# Residue replacements in an antibody Fv against a DUF2922 domain-containing protein

The target is a DUF2922 domain-containing protein from Clostridia.

Target sequence (residues cited without a prefix): MKVLEMIFTNQQGKNVTIRVREPKEGLTKAEVDAVMNLIVTKNIFTSNGGDLVAVKGSRIVDRIVTEF

Starting Fv (H: heavy, L: light, each numbered sequentially): VH: QVQLVQSGAEVKKPGASVKVSCKASGYTFYSYFIHWVRQAPGQGLEWMGTILILLDLTNYAQKFQGRVSMTRDTSTSTVYMELSSLRYEDTAVYYCARELRQALTTSRNPPPAVIEYWGQGTLVTVSS VL: QSVLTQPASVSGSPGQSITISCTGTSSDVGRYKAVSWYQQHPGKAPKLMIYEDSKRASGVSSRFSGSKSGNTASLTISGLQAEDEADYYCFSEIKNLIAVFGGGTKLTVL

In silico complex, binder last:
């Protein structure tokens, strides 16, 4: 399963990672950056350490599980 | 309370297009997947596709690739489903539906797709 | 492309228990997939009954339970009542934001 991780800094200076399942193939850095800026400017998400105030980075994580 | 209110019934000719609207209220519009599901008379539920409002992230069932478009208008909190090149077999009730949980999460494992809230349905009839 | 297979119909008498099956592959119903169950009365939108294999939705009677073994999910209704007569669908997100409903099962209460 692929997960988009968007990493922000909150008002207390702590990292907050927001996750979304199954990002589309071909998702670009520009598209992700635009969304992350929207999350901050529209104050869509509030963490335990306050509002998100800055974008820190993003990544796609692909988890593969092999059962024995 | 979460509400999804759909546009009214439509009658279309084969080859035309239809655009069904779904106006959302009572929740944070940006952060949820919205699904579209149809049901032909006397038939089962058929999943058509989904959109995540914030990312304008869409995915469609293979059967509808090239004929369906799901869009949104954040200023009116409205999602649209447009189906083109209509055929008689496209006669169905079309539902919009919202997932139980937000797509945006701090959980290490994002929640799976679970549809909870349904619109009232929109009958689209394709006839000559 | 993937098909979730349900029996076309099941029936039971009031007070009995019945079970509706939903069978797919490991990528449809398997250990790492979450199955939901929906009830639909005629002319109504579907209603979520069970999600994540065994969790009851808010306001759903404890007479409804869900389970999964291998690649088969099951919905069990105990103490069957007349109002349980409806169509029942399983649902799973199989991959890459692609989801599927089962073919549906008509429950008749005799």
């Amino acid at each position: 399963m692929k997960v988009l991780e968007m990493i922000f800094t909150n008002q207390q200076g702590k990292n907050v990672t927001i996750r979304v399942r199954e990002p589309k193939e071909g998702l670009t850095k520009a598209e992700v950056d635009a969304v992350m800026n929207l999350i901050v400017t529209k104050n869509i998400f509030t963490s335990n350490g306050g509002d998100l105030v800055a974008v820190k980075g993003s990544r796609i994580v692909d988890r593969i599980v092999t059962e024995f | 309370q979460v509400q999804l209110v759909q546009s009214g019934a439509e009658v279309k000719k084969p080859g035309a297009s239809v655009k069904v609207s779904c106006k959302a209220s009572g929740y944070t519009f940006y952060s949820y997947f919205i699904h579209w599901v149809r049901q032909a008379p006397g038939q089962g539920l058929e999943w058509m596709g989904t959109i995540l409002i914030l990312l304008d992230l869409t995915n469609y069932a293979q059967k509808f690739q090239g004929r369906v478009s799901m869009t949104r208008d954040t200023s009116t909190s409205t999602v649209y489903m447009e189906l083109s090149s209509l055929r008689y077999e496209d006669t169905a009730v079309y539902y919009c539906a919202r997932e139980l949980r937000q797509a945006l999460t701090t959980s290490r494992n994002p929640p799976p797709a679970v549809i909870e809230y349904w619109g009232q349905g929109t009958l689209v009839t394709v006839s000559s | 492309q993937s098909v979730l297979t349900q029996p076309a119909s099941v029936s039971g008498s009031p007070g009995q228990s019945i079970t509706i099956s939903c069978t797919g592959t490991s990528s449809d119903v398997g250990r790492y997939k979450a199955v939901s169950w929906y009830q639909q009365h005629p002319g109504k939108a579907p209603k979520l009954m069970i999600y994540e294999d065994s969790k009851r939705a808010s306001g759903v009677s404890s007479r409804f339970s869900g389970s999964k073994s291998g690649n088969t999910a099951s919905l069990t209704i105990s103490g069957l009542q007349a109002e349980d007569e409806a169509d029942y669908y399983c649902f799973s997100e199989i991959k890459n934001l692609i989801a599927v409903f089962g073919g549906g099962t008509k429950l008749t209460v005799l």

All structures and outcomes below come from computational prediction, not from experiment.

## H:Leu104→Tyr

Introduced into CDR-H3, H:Leu104→Tyr compromises predicted affinity. Leucine rests against Ile18 on a target strand, whereas tyrosine only grazes Asn37. The pose shifts, separating H:Leu54 from Leu38 and H:Leu57 from Lys24. The larger, more polar side chain probably fits this hydrophobic site poorly. The starting design remains the incumbent.

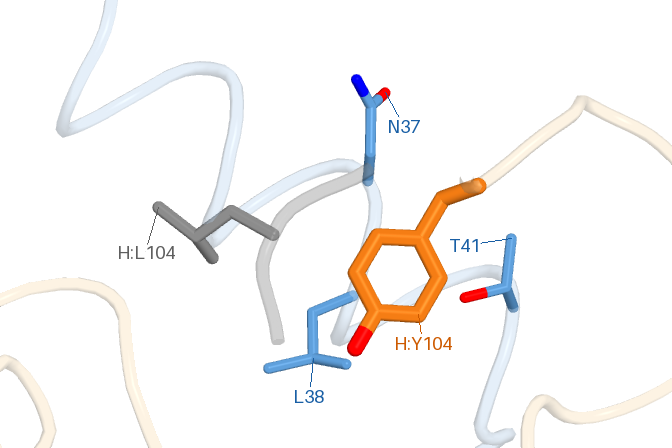
H:Leu104→Tyr near Asn37, Leu38 and Thr41, with the old binder overlaid on the new pose, the old side chain gray, the new one orange and target residues blue. Throughout, dashed lines are the polar contacts of just the one model drawn; the description keeps to bonds found in a majority of the models.

## H:Phe33→Glu/H:Arg108→Lys

Predicted binding under H:Phe33→Glu/H:Arg108→Lys is impaired, and neither replacement is kept. In CDR-H1, phenylalanine lies against Arg21, but glutamate finds no stable partner despite its complementary charge. In CDR-H3, lysine only brushes Arg19, which the like-charged arginine approaches closely. The H:Glu99 salt bridge to Arg21 and the H:Ser107 backbone hydrogen bond to Arg19 also disappear. Either replacement could be responsible.

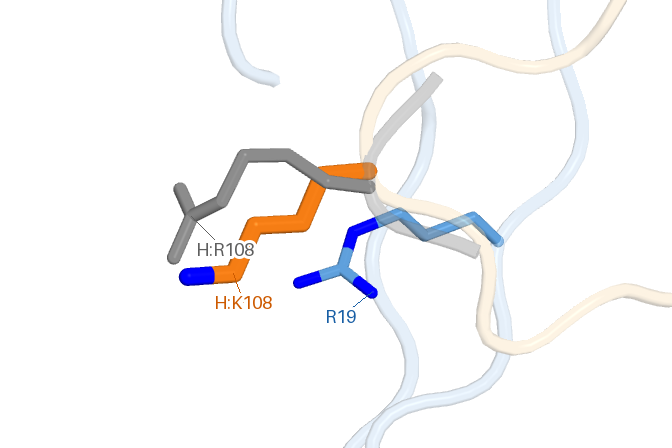
H:Arg108→Lys beside target Arg19.

## H:Phe33→Tyr/H:Leu55→Phe

Relative to the incumbent, H:Phe33→Tyr/H:Leu55→Phe strengthens the modelled association, and both replacements are carried forward. Tyrosine keeps the packing against Arg21 and adds a hydrogen bond to its backbone. In CDR-H2, leucine meets only Val35, while phenylalanine also reaches the strand residues Leu4, Met6 and Val20. Both the polar bond and the fuller hydrophobic packing plausibly help, but their contributions are not separated.

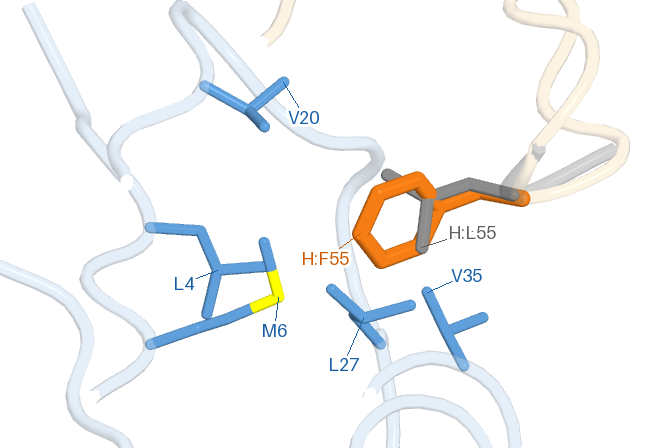
H:Leu55→Phe among target Leu4, Met6, Val20, Leu27 and Val35.

## H:Ala103→Met/L:Arg31→Gly

The binder bearing H:Ala103→Met/L:Arg31→Gly is predicted to perform like the incumbent and is not adopted. Methionine in CDR-H3, like alanine, merely skims Arg19 and Val20. Glycine in CDR-L1 gives up a salt bridge to Glu67, and L:Tyr32 also loses hold of that residue, while H:Leu104 gains contact with Ile39. The Glu67 interactions may be dispensable, or their loss may be offset.

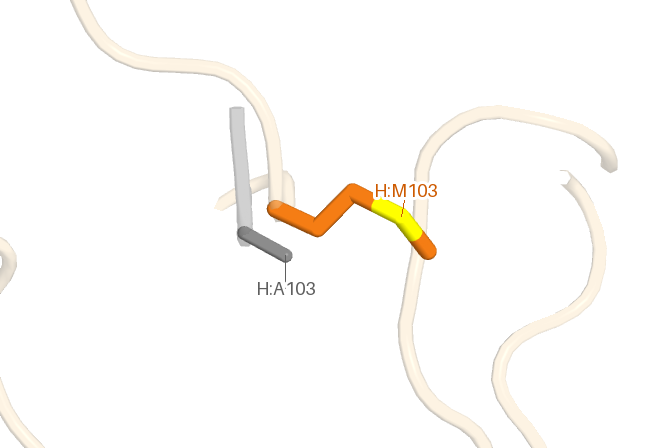
H:Ala103→Met, with no target residue near enough to be drawn.

## H:Tyr33→Glu

With the incumbent as the baseline, H:Tyr33→Glu lowers computed affinity, so tyrosine stays. The packing against Arg21 and the hydrogen bond to its backbone both vanish, and glutamate forms nothing lasting in their place. Together with the earlier glutamate variant, this suggests that an aromatic surface suits this position better than a negative charge.

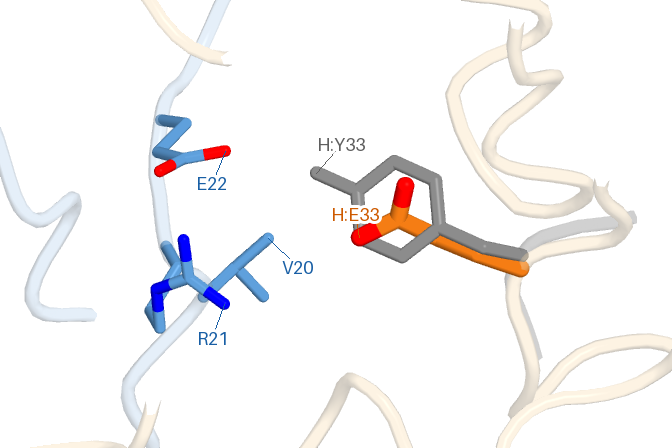
H:Tyr33→Glu with target Val20, Arg21 and Glu22.

## L:Leu97→Gly

Taken alone, the L:Leu97→Gly variant is expected to bind about as tightly as the incumbent, which is retained. This CDR-L3 position exchanges side-chain packing against Glu22 for a backbone hydrogen bond to the same loop residue, and H:Leu104 picks up Phe45. The light-chain leucine therefore appears inessential.

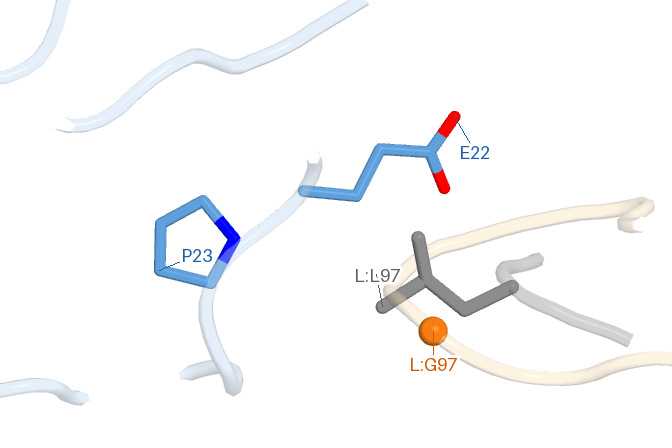
L:Leu97→Gly next to target Glu22 and Pro23.

## H:Thr105→Met/L:Glu93→Tyr

Introduced together, H:Thr105→Met/L:Glu93→Tyr severely compromise predicted affinity, and both are discarded. In the incumbent, the CDR-H3 threonine lies against Arg19 and pairs with it backbone to backbone, while the CDR-L3 glutamate forms a salt bridge with Arg21. The variant cannot be placed reliably on the target, so its contacts are unknown. Removing the charge or disturbing the backbone pairing could each contribute.

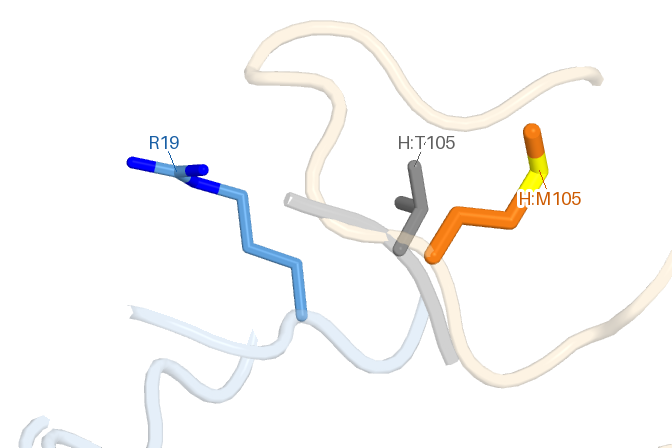
H:Thr105→Met with target Arg19.

## H:Leu57→Phe

Modelled binding under H:Leu57→Phe is improved, and this variant becomes the incumbent. Both side chains sit against Pro23 and Lys24, so this CDR-H2 position acquires no new partner. Elsewhere, H:Leu104 gains Phe45, but that also happens in the neutral L:Leu97→Gly variant. The contacts do not clearly explain the gain.

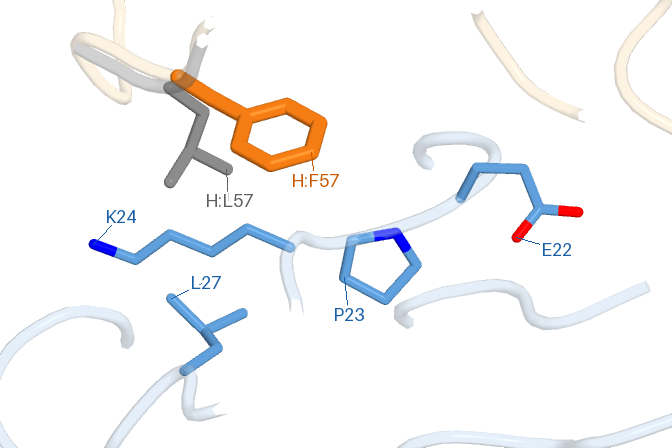
H:Leu57→Phe alongside target Glu22, Pro23, Lys24 and Leu27.

## H:Tyr33→Trp/H:Arg108→His

Relative to the incumbent, H:Tyr33→Trp/H:Arg108→His leaves the predicted association essentially unaltered and is not kept. Tryptophan loses tyrosine's hydrogen bond and packing at Arg21, and H:Leu54 parts from Leu38. Histidine packs against and hydrogen-bonds to Arg19, which the arginine scarcely reaches, and adds a backbone hydrogen bond to Arg63. A loss at one site may cancel a gain at the other.

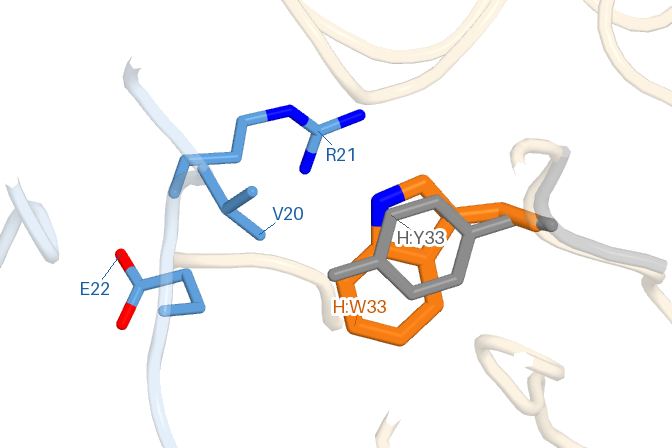
H:Tyr33→Trp near target Val20, Arg21 and Glu22.

## H:Pro111→Trp

The binder bearing H:Pro111→Trp underperforms the incumbent in the prediction, so proline stays. This CDR-H3 proline has only marginal contact with Arg21, whereas tryptophan makes a backbone hydrogen bond to it, and H:Tyr30 gains Lys42. These added contacts do not account for the decline. Proline may instead help by restraining the shape of the loop.

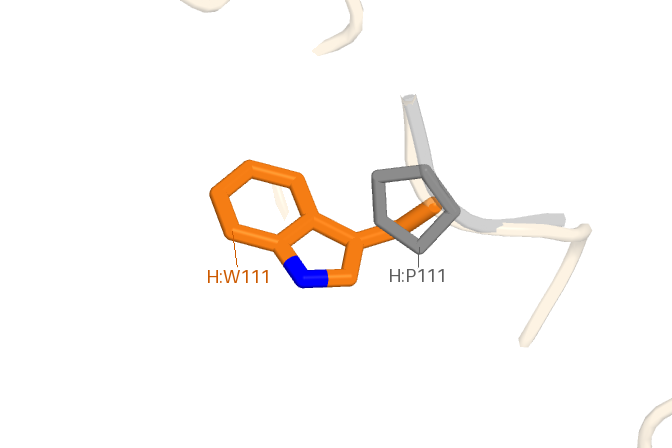
H:Pro111→Trp, with no target residue within drawing range.

## H:Leu54→Asn

With the incumbent as the baseline, H:Leu54→Asn sharply lowers predicted affinity and is rejected. The CDR-H2 leucine covers the helical residues Val35, Leu38 and Ile39, while asparagine only grazes Leu38. Neighbouring H:Phe55 leaves Leu4 and Met6 for Ile39, and H:Phe57 trades Lys24 for Val35. A polar amide probably cannot anchor the loop on this nonpolar face.

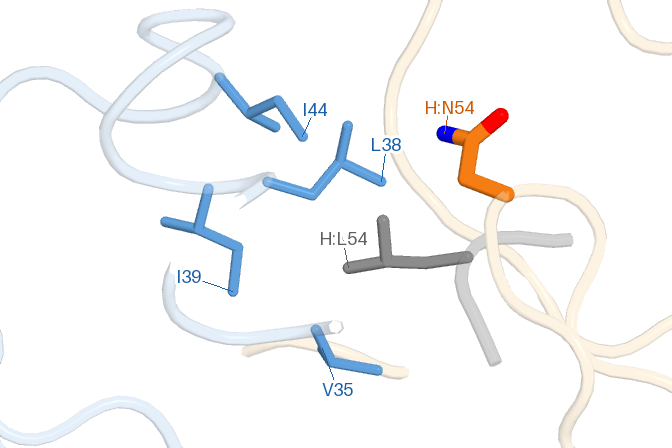
H:Leu54→Asn with target Val35, Leu38, Ile39 and Ile44.

## H:Arg108→Asn

Taken alone, the H:Arg108→Asn variant is expected to bind less tightly than the incumbent, so arginine stays. Asparagine turns a glancing contact with Arg19 into a hydrogen bond, and L:Tyr32 gains Val65. Removing a positive charge near Arg19 would ordinarily seem favorable, and the contacts leave this result unexplained.

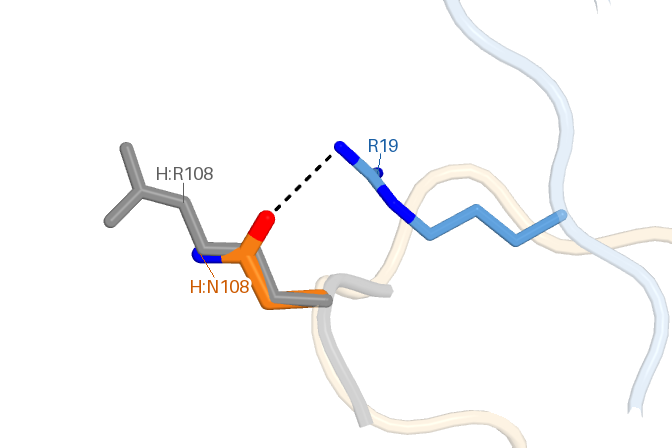
H:Arg108→Asn beside target Arg19.

## H:Phe57→Thr

Introduced into the binder, H:Phe57→Thr improves computed affinity and is carried forward. Threonine keeps the contact with Lys24 but releases Pro23, while L:Glu93 gains packing against Arg21. Since phenylalanine improves on leucine and the small, polar threonine improves on phenylalanine, neither size nor hydrophobicity explains the series. A subtle change in how the Fv sits is possible.

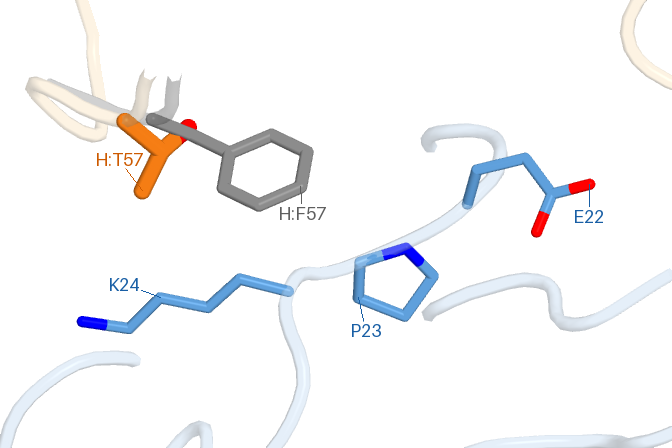
H:Phe57→Thr alongside target Glu22, Pro23 and Lys24.

## H:Phe55→Tyr

Predicted binding under H:Phe55→Tyr is impaired, and phenylalanine is retained. Phenylalanine nestles among Leu4, Met6, Leu27 and Val35, but tyrosine keeps only Val35, and L:Glu93 loses its packing against Arg21. The hydroxyl is probably costly to bury in this nonpolar pocket, leaving tyrosine with the same limited contact as the original leucine.

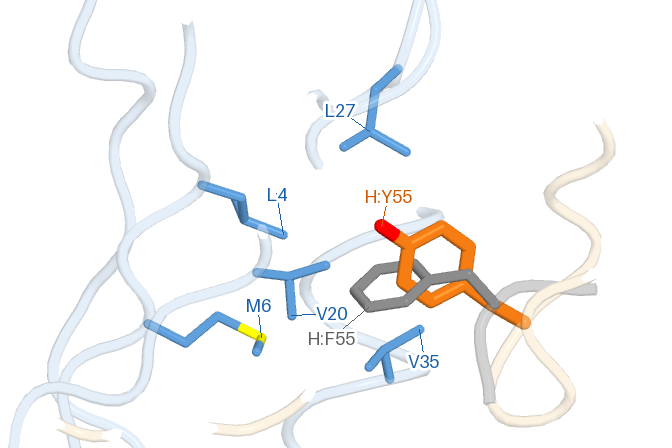
H:Phe55→Tyr with target Leu4, Met6, Val20, Leu27 and Val35.

## H:Thr106→Tyr/H:Ala113→Gln

Relative to the incumbent, H:Thr106→Tyr/H:Ala113→Gln weakens the modelled association, and neither CDR-H3 replacement is kept. Tyrosine preserves threonine's contacts with Arg19 and Phe45, reaches Val16 and Ile18, and hydrogen-bonds to the Thr46 backbone. Glutamine, like alanine, hardly meets Arg21. However, H:Tyr33 disengages from Arg21 and H:Tyr30 from Leu38. These losses may outweigh the gains, though neither replacement can be singled out.

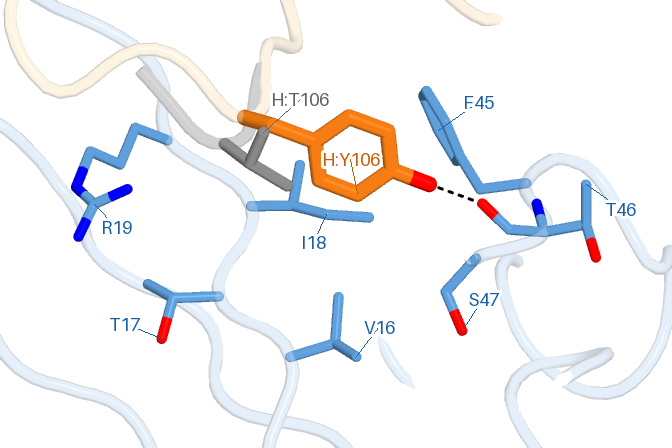
H:Thr106→Tyr near target Val16, Ile18, Arg19, Phe45 and Thr46.

## Final design: H:Phe33→Tyr/H:Leu55→Phe/H:Leu57→Thr

The best design overall is predicted to bind far better than the starting Fv, with a confidently modelled interface.

Final sequence: VH: QVQLVQSGAEVKKPGASVKVSCKASGYTFYSYYIHWVRQAPGQGLEWMGTILILFDTTNYAQKFQGRVSMTRDTSTSTVYMELSSLRYEDTAVYYCARELRQALTTSRNPPPAVIEYWGQGTLVTVSS VL: QSVLTQPASVSGSPGQSITISCTGTSSDVGRYKAVSWYQQHPGKAPKLMIYEDSKRASGVSSRFSGSKSGNTASLTISGLQAEDEADYYCFSEIKNLIAVFGGGTKLTVL

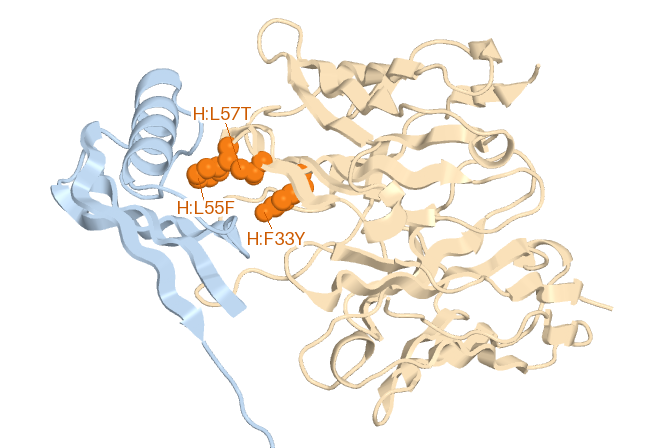
The final complex, with the target pale blue, the binder pale orange and side chains that differ from the start as orange spheres.

The predictions favor a hydrophobic anchor in CDR-H2, with H:Leu54 on the target helix and H:Phe55 in the pocket lined by Leu4, Met6, Leu27 and Val35. In CDR-H3, they prefer leucine to tyrosine at H:104, against Ile18, Ile39 and Phe45, while H:Thr105 and H:Thr106 hold Arg19 through their backbones. Around Arg21, the favored arrangement is an aromatic residue at H:33 with salt bridges from H:Glu99 and L:Glu93, although neither acid is tested alone. H:Thr57, H:Pro111 and arginine over asparagine at H:108 are also preferred, for less evident reasons.

The predictions disfavor asparagine at H:54, a ring hydroxyl at H:55, glutamate at H:33 and the combination H:Thr105→Met/L:Glu93→Tyr. Added bulk or hydrogen bonds in CDR-H3 do not reliably raise predicted affinity, so preserving the hydrophobic anchor and the contacts around Arg21 takes priority.